Design review: a minibinder for a Streptomyces Tudor domain-containing protein

The binder covers a patch of a Streptomyces Tudor domain-containing protein centred on a short loop between two strands. This surface offers a leucine, several acidic side chains and backbone groups open to hydrogen bonding, with a valine, a histidine and a tryptophan nearby. All structures and binding outcomes here are computed, and none has been checked by experiment.

Target sequence: MSLEPRSRWRPALAGGVAMLAGLVAGCSGATGNGTPAADRSSGQVSHWVDGATVESVAKTLHVRLPAAATEAKAAHWEGLQDDGLIMAFVLPTDEVDTFVAQLKPEQPLSLREQPLTRNTNPSTPFSHLGLPEPDLLARVREGQVCAPCEDNLNWLKVAVAQVDDRTSRVYLRGVD

Starting binder, 64 residues in three helices: GYSYEELEYYLEEFRRLIREIKREQGGRLSAEELFRELKEFFEENKFDREDMREFLFLLRRFFQ

Backbone model:
């Protein structure tokens, strides 16, 4: 009585078929001590795009990075049908309004005085860039730039938080 | 049932399938098209009920 009709599928996926094809005389003497790389790499899922750059993300978001921007970071996440894009950079605070005006947001940005207290768990967290989520920061200027945007970008949102008395960080999140 | 690693493998395979279909038809799949593809995917890969439930939980978590 067989109760596991699916065992054929699982061994084939985890199988060491490649291990049998790699037999060489030297391999018989080099028994690995329990961490073959092939076993760890099978079934690995990656949703973040390895080749994404600040330039490529900015292009997709239709954002021109200001010349004064520093500490620019970006990432591209591939979803089921949509792509998620995040980027952030630092500007002198007196250059923020010029940048925000370039975005032509649908409404003026709103100031949010207090951190949101809800658990925010976006599929494209800024922690991937080593940054806090803007929703958890105090005194954030934020708003939607567009929904929809041009060229298949579904929406773009911006947040600005002061870093010190002279500089602010711009956070951008979009879905393509 | 499939292990977590096997479910991650199948999540990536399904993602690739959906993105390829989107590319071929020049646009997003409707909810009905997605459901049909998901059903076919489950049948082809012999998912049992628990596997389907775990897959759907992960799909929502990773692709929300």
């Amino acid at each position: 009585m067989s109760l596991e009709p699916r065992s054929r599928w699982r061994p084939a996926l985890a199988g060491g078929v490649a291990m049998l094809a790699g037999l060489v005389a030297g391999c018989s003497g080099a028994t690995g001590n329990g961490t073959p790389a092939a076993d760890r790499s099978s079934g690995q899922v990656s949703h973040w795009v390895d080749g994404a750059t600040v330039e490529s993300v900015a292009k997709t978001l239709h954002v021109r990075l200001p010349a004064a921007a520093t500490e620019a970071k970006a990432a591209h996440w591939e979803g089921l049908q949509d792509d998620g894009l995040i980027m952030a950079f630092v500007l002198p605070t007196d250059e923020v309004d010029t940048f925000v005006a370039q975005l032509k947001p649908e409404q003026p940005l709103s100031l949010r005085e207090q951190p949101l207290t809800r658990n925010t768990n976006p599929s494209t967290p800024f922690s991937h860039l080593g940054l806090p989520e803007p929703d958890l920061l105090a005194r954030v200027r934020e708003g939607q730039v567009c929904a929809p945007c041009e060229d298949n970008l579904n929406w773009l949102k911006v947040a600005v938080a002061q870093v010190d008395d002279r500089t602010s960080r711009v956070y951008l999140r979009g879905v393509d | 049932g499939y292990s977590y690693e096997e479910l991650e493998y199948y999540l990536e395979e399904f993602r690739r399938l959906i993105r390829e279909i989107k590319r071929e038809q020049g646009g997003r799949l409707s909810a009905e098209e997605l459901f049909r593809e998901l059903k076919e995917f489950f049948e082809e890969n012999k998912f049992d009920r628990e596997d389907m439930r775990e897959f759907l939980f992960l799909l929502r978590r990773f692709f929300q």

At the start, binder residues F14, I18, L34 and F63 gather around target L80. The binder's R15, R19 and R28 form salt bridges with target E78, D83 and D82, respectively. Each mutant is built on the current lead, initially this design, and compared with it.

The R19Q mutant's predicted grip on the target is far looser than before. In the lead, this helix 1 arginine pairs with target D83 and hydrogen-bonds to the G79 backbone. Glutamine is shorter and uncharged, which may explain why the mutant has no reliable placement.

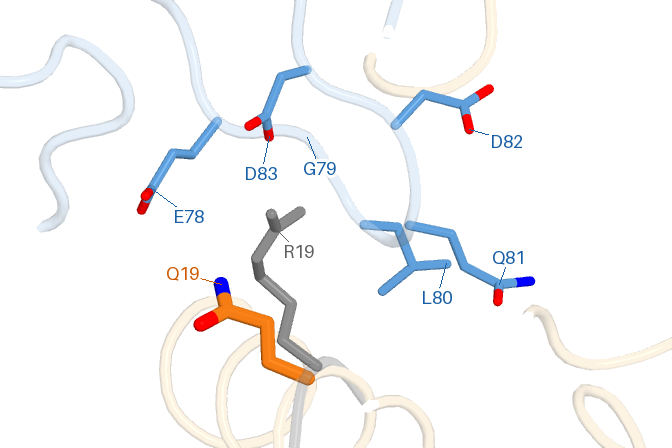
R19Q on the earlier pose, with the old side chain gray, the new one orange and target residues E78 through D83 blue. In every panel, a dashed line is a polar contact in that particular model; the text counts only contacts that most of the models share.

With R19S and L59I together, modelled binding drops sharply, and no dependable pose emerges. Serine cannot replace the arginine's salt bridge, while binder L59, in helix 3, only grazed target L80. Losing R19 is the likelier cause, though the pair does not isolate it.

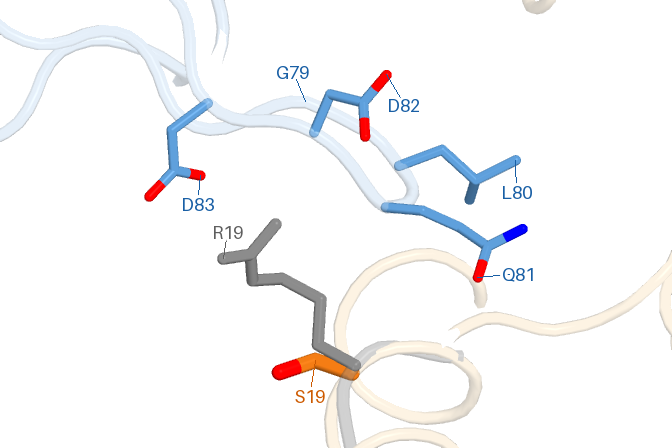
R19S laid onto the earlier pose, beside target residues G79 through D83.

In the model, R15Y with F47D appears to compromise binding severely, leaving the binder's position uncertain. Tyrosine forfeits the salt bridge from helix 1 to target E78. Binder loop residue F47 had no consistent target contact, but an aspartate there could disturb the fold, so either mutation may be responsible.

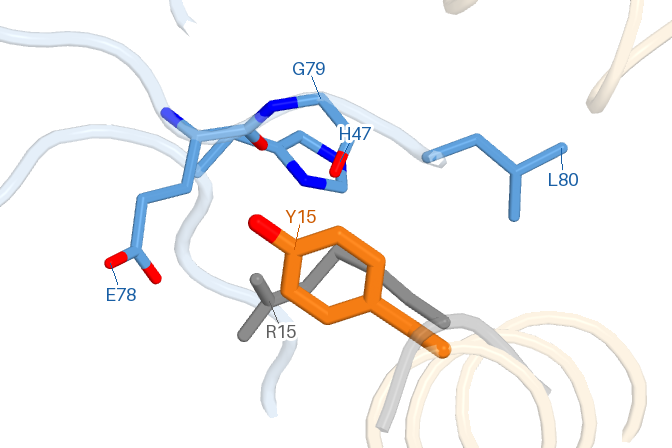
R15Y on the earlier pose, near target H47, E78, G79 and L80.

The K22R mutant's computed grip is about as tight as before, and the lead keeps K22. This helix 1 lysine hydrogen-bonds to the backbone of target Q81. In a different pose, arginine retains that bond, reaches the D176 backbone and rests against Q81 and D82, yet the added contacts bring no evident benefit.

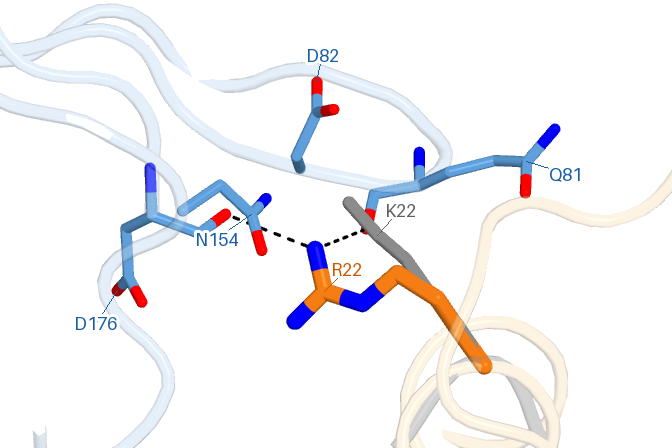
K22R with the old binder laid onto the new pose, near target Q81, D82, N154 and D176.

With R15T, predicted binding drops, and the mutant cannot be placed reliably. Arginine paired with target E78 and lay along G79 and L80. A short, neutral threonine probably supplies neither the attraction nor the reach.

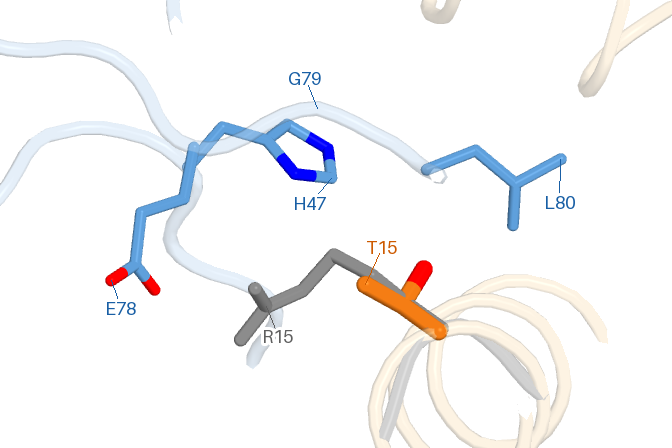
R15T on the earlier pose, with target H47 and E78 through L80.

E12W appears to weaken binding in the model. This helix 1 glutamate only brushes target V45 and H47, and the mutant yields no trustworthy pose. Tryptophan may be too bulky here, but such light contacts do not settle the cause.

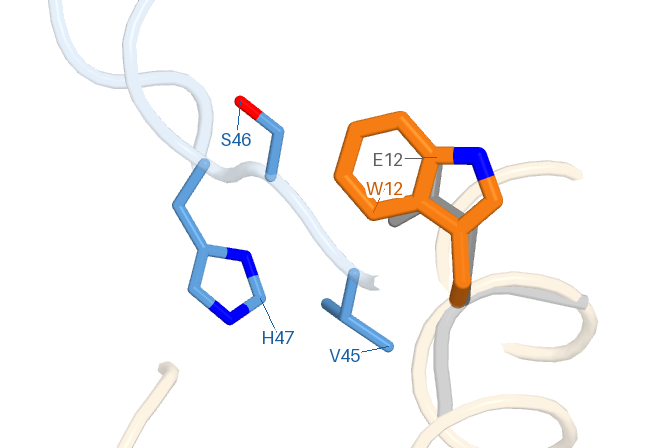
E12W on the earlier pose, beside target V45, S46 and H47.

The F14W mutant's predicted hold is far looser, with no well-defined binding position. F14, on helix 1, sits against target L80. Tryptophan is also aromatic but larger, so the result suggests little spare room in this hydrophobic cluster.

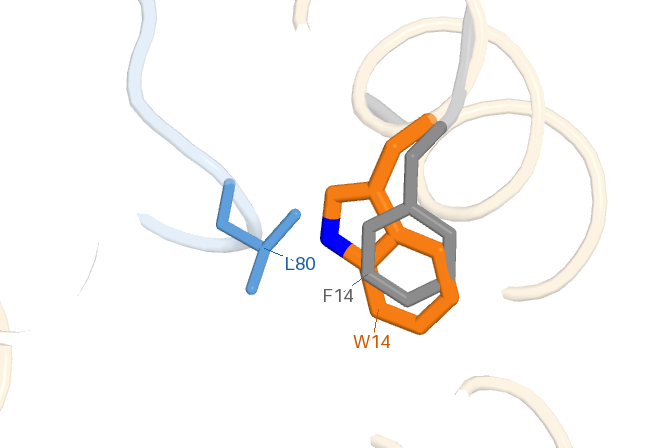
F14W on the earlier pose, next to target L80.

With R15W and F62L, modelled binding rises, and this mutant becomes the current lead. The pose shifts as position 15 gives up its salt bridge: tryptophan lies against target V45, H47 and L80, and hydrogen-bonds to H47 and the backbone of E78 and G79. In helix 3, L62 skims target W77 as F62 did, and also brushes S123. The indole's broad face and polar NH plausibly suit this partly polar patch, although the gain belongs to the pair.

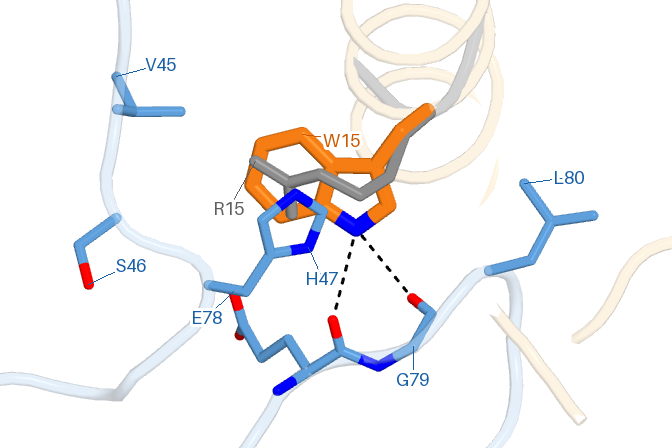
R15W with the old binder laid onto the new pose, among target V45 through H47 and E78 through L80.

Y4E with A31S appears to boost predicted binding, and both are carried forward. Neither position, in helices 1 and 2 respectively, holds a lasting target contact before or after. The pose shifts and the binder's terminal Q64 meets target P122, but the contacts do not clearly explain the improvement.

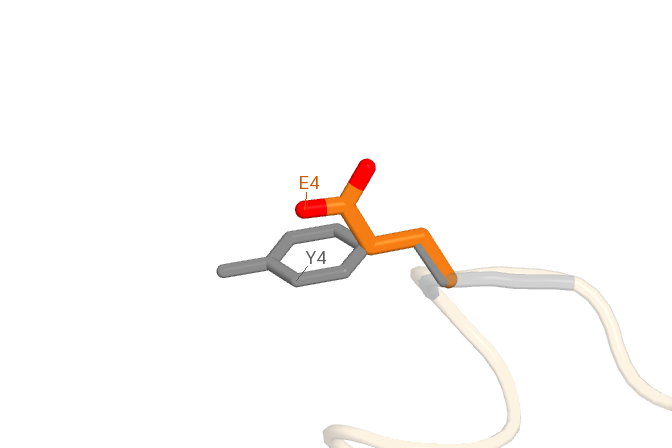
Y4E with the old binder laid onto the new pose and no target residue close enough to draw.

The M52D mutant's computed grip is far looser. Neither side chain at this helix 3 position steadily engages the target, so the new charge may act by unsettling the binder's own packing. In the shifted pose, binder F14 leaves target L80, and hydrogen bonds from binder E12 to target H47 and from W15 to the E78 backbone disappear. New packing by W15 and L62 evidently does not compensate.

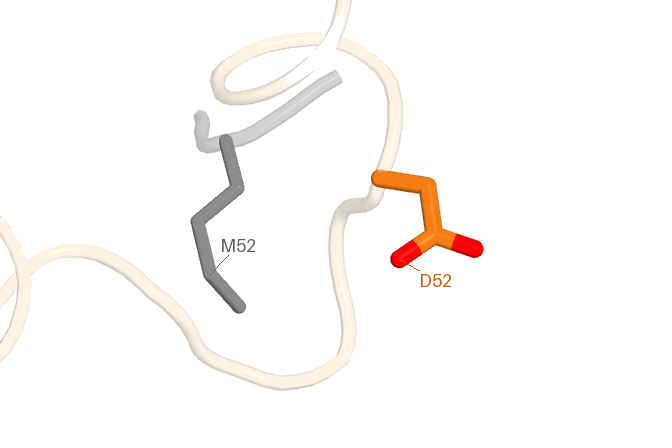
M52D with the old binder laid onto the new pose, too far from any target residue for one to be drawn.

With L29I and N45V, predicted binding falls steeply. Loop residue 29 keeps its packing and backbone hydrogen bond with target Q81, and the binder's new valine in helix 2 reaches target L13. The pose moves, however: binder K22 and S31 gain hydrogen bonds, while R19 loses those to the backbone of target G79 and Q81, and I18 parts from Q81. That disruption may outweigh the gains.

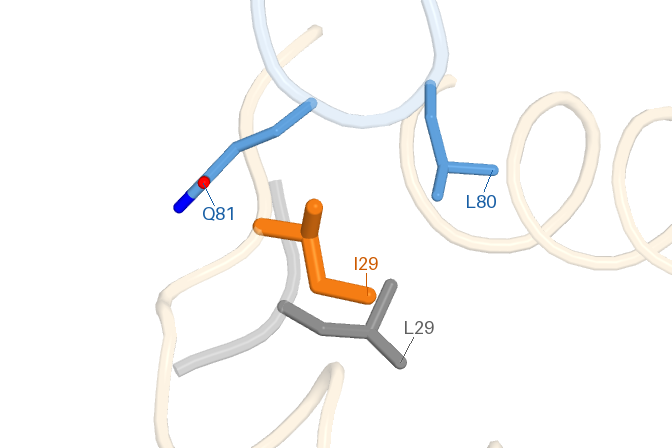
L29I beside target L80 and Q81.

In the model, Y9L with E12R appears to damage binding badly, and no convincing pose remains. Both lie in helix 1, where Y9 has no persistent target contact but E12 now rests on target H47 and hydrogen-bonds to it. Reversing that charge could spoil the pairing, though Y9L may contribute.

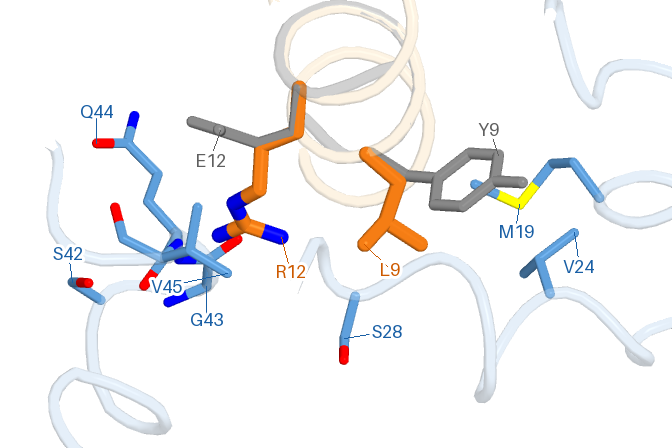
E12R and Y9L on the earlier pose, with target M19, V24, S28 and S42 through V45.

The mutant combining W15H and R19Y has a much looser predicted grip and no settled placement. In the lead, R19 bridges to target E78 and D83 and bonds to the G79 and Q81 backbone, a network tyrosine is unlikely to reproduce. Histidine also offers less surface than W15 to target V45, H47 and L80.

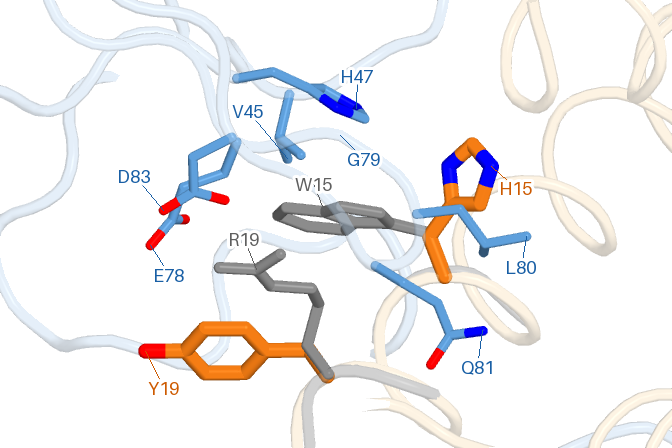
W15H and R19Y on the earlier pose, near target V45, H47, E78 through Q81 and D83.

With Y9W and R19M, computed binding drops heavily, and the pose is again uncertain. Y9 had no regular target contact to lose. Methionine keeps much of arginine's length without its charge or hydrogen-bond donors, which suggests that reach alone is insufficient at position 19, although Y9W confounds the comparison.

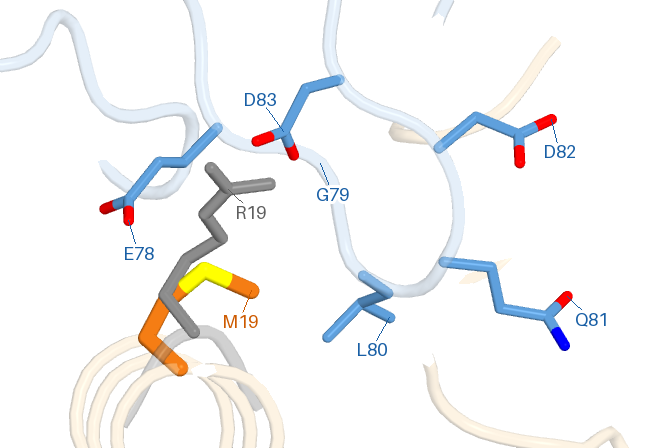
R19M beside target residues E78 through D83.

Q64F appears to strengthen binding in the model and joins the current lead. The terminal glutamine lay against target P122, whereas phenylalanine settles among W77, D82, D83, G84 and V175, probably burying its ring against the tryptophan and valine. As the pose adjusts, binder W15 trades packing with target L80 for E78, L59 gains L80, and L62 replaces F63 against H47.

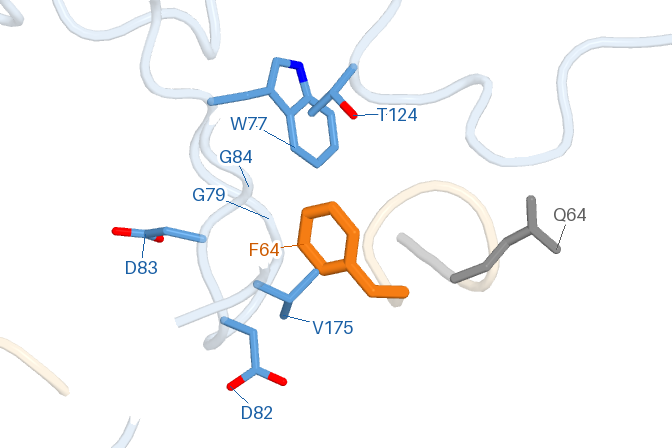
Q64F with the old binder laid onto the new pose, near target residues including W77, D82, D83, G84 and V175.

The mutant carrying E5Y and W15R has a looser predicted grip, so neither mutation is kept. Position 5, in helix 1, has no stable target contact either way. In a shifted pose, arginine restores the salt bridge to target E78 and engages H47 and G79, but lacks tryptophan's V45 packing and backbone hydrogen bonds. Binder R19 also loses its bond to the Q81 backbone. This points toward tryptophan at 15, without excluding an effect of E5Y.

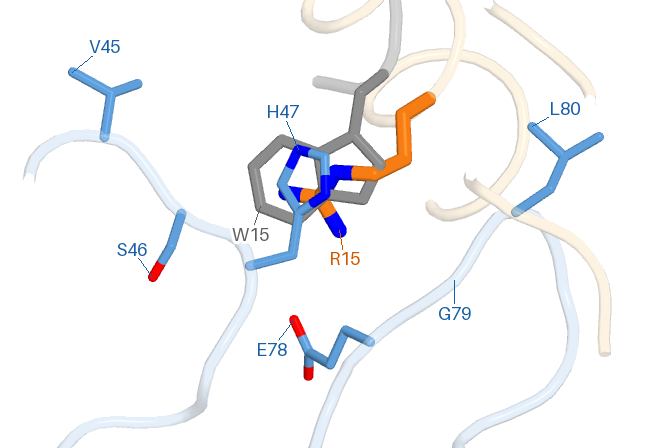
W15R among target V45 through H47 and E78 through L80.

The best design overall carries Y4E, R15W, A31S, F62L and Q64F. It is predicted to bind far better than the start, through a confidently modelled interface.

Final sequence: GYSEEELEYYLEEFWRLIREIKREQGGRLSSEELFRELKEFFEENKFDREDMREFLFLLRRLFF

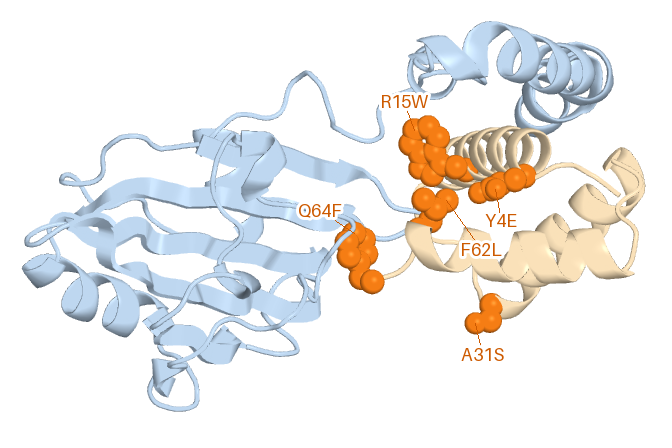
The final complex, with the target pale blue, the binder pale orange and side chains that differ from the start as orange spheres.

The predictions favor a binder that surrounds target L80 with hydrophobic side chains, here F14, I18, L34, L59, L62 and F63, while satisfying the polar groups around it. Arginine at 19 looks central, pairing with target E78 and D83 and bonding to the loop backbone; every mutant lacking it fares far worse in the model. Binder K22 and the L29 backbone hold target Q81, R28 pairs with D82, and E12 hydrogen-bonds to H47. Aromatic rings are favored on either side: phenylalanine at 64 against target W77 and V175, and, on evidence from paired mutations, tryptophan at 15 against target V45 and H47. The predictions argue against tryptophan at 12 or 14, threonine at 15, aspartate at 52, and the combinations Y9L with E12R and L29I with N45V. Even positions away from the target deserve care, since changing them can shift the whole modelled interface.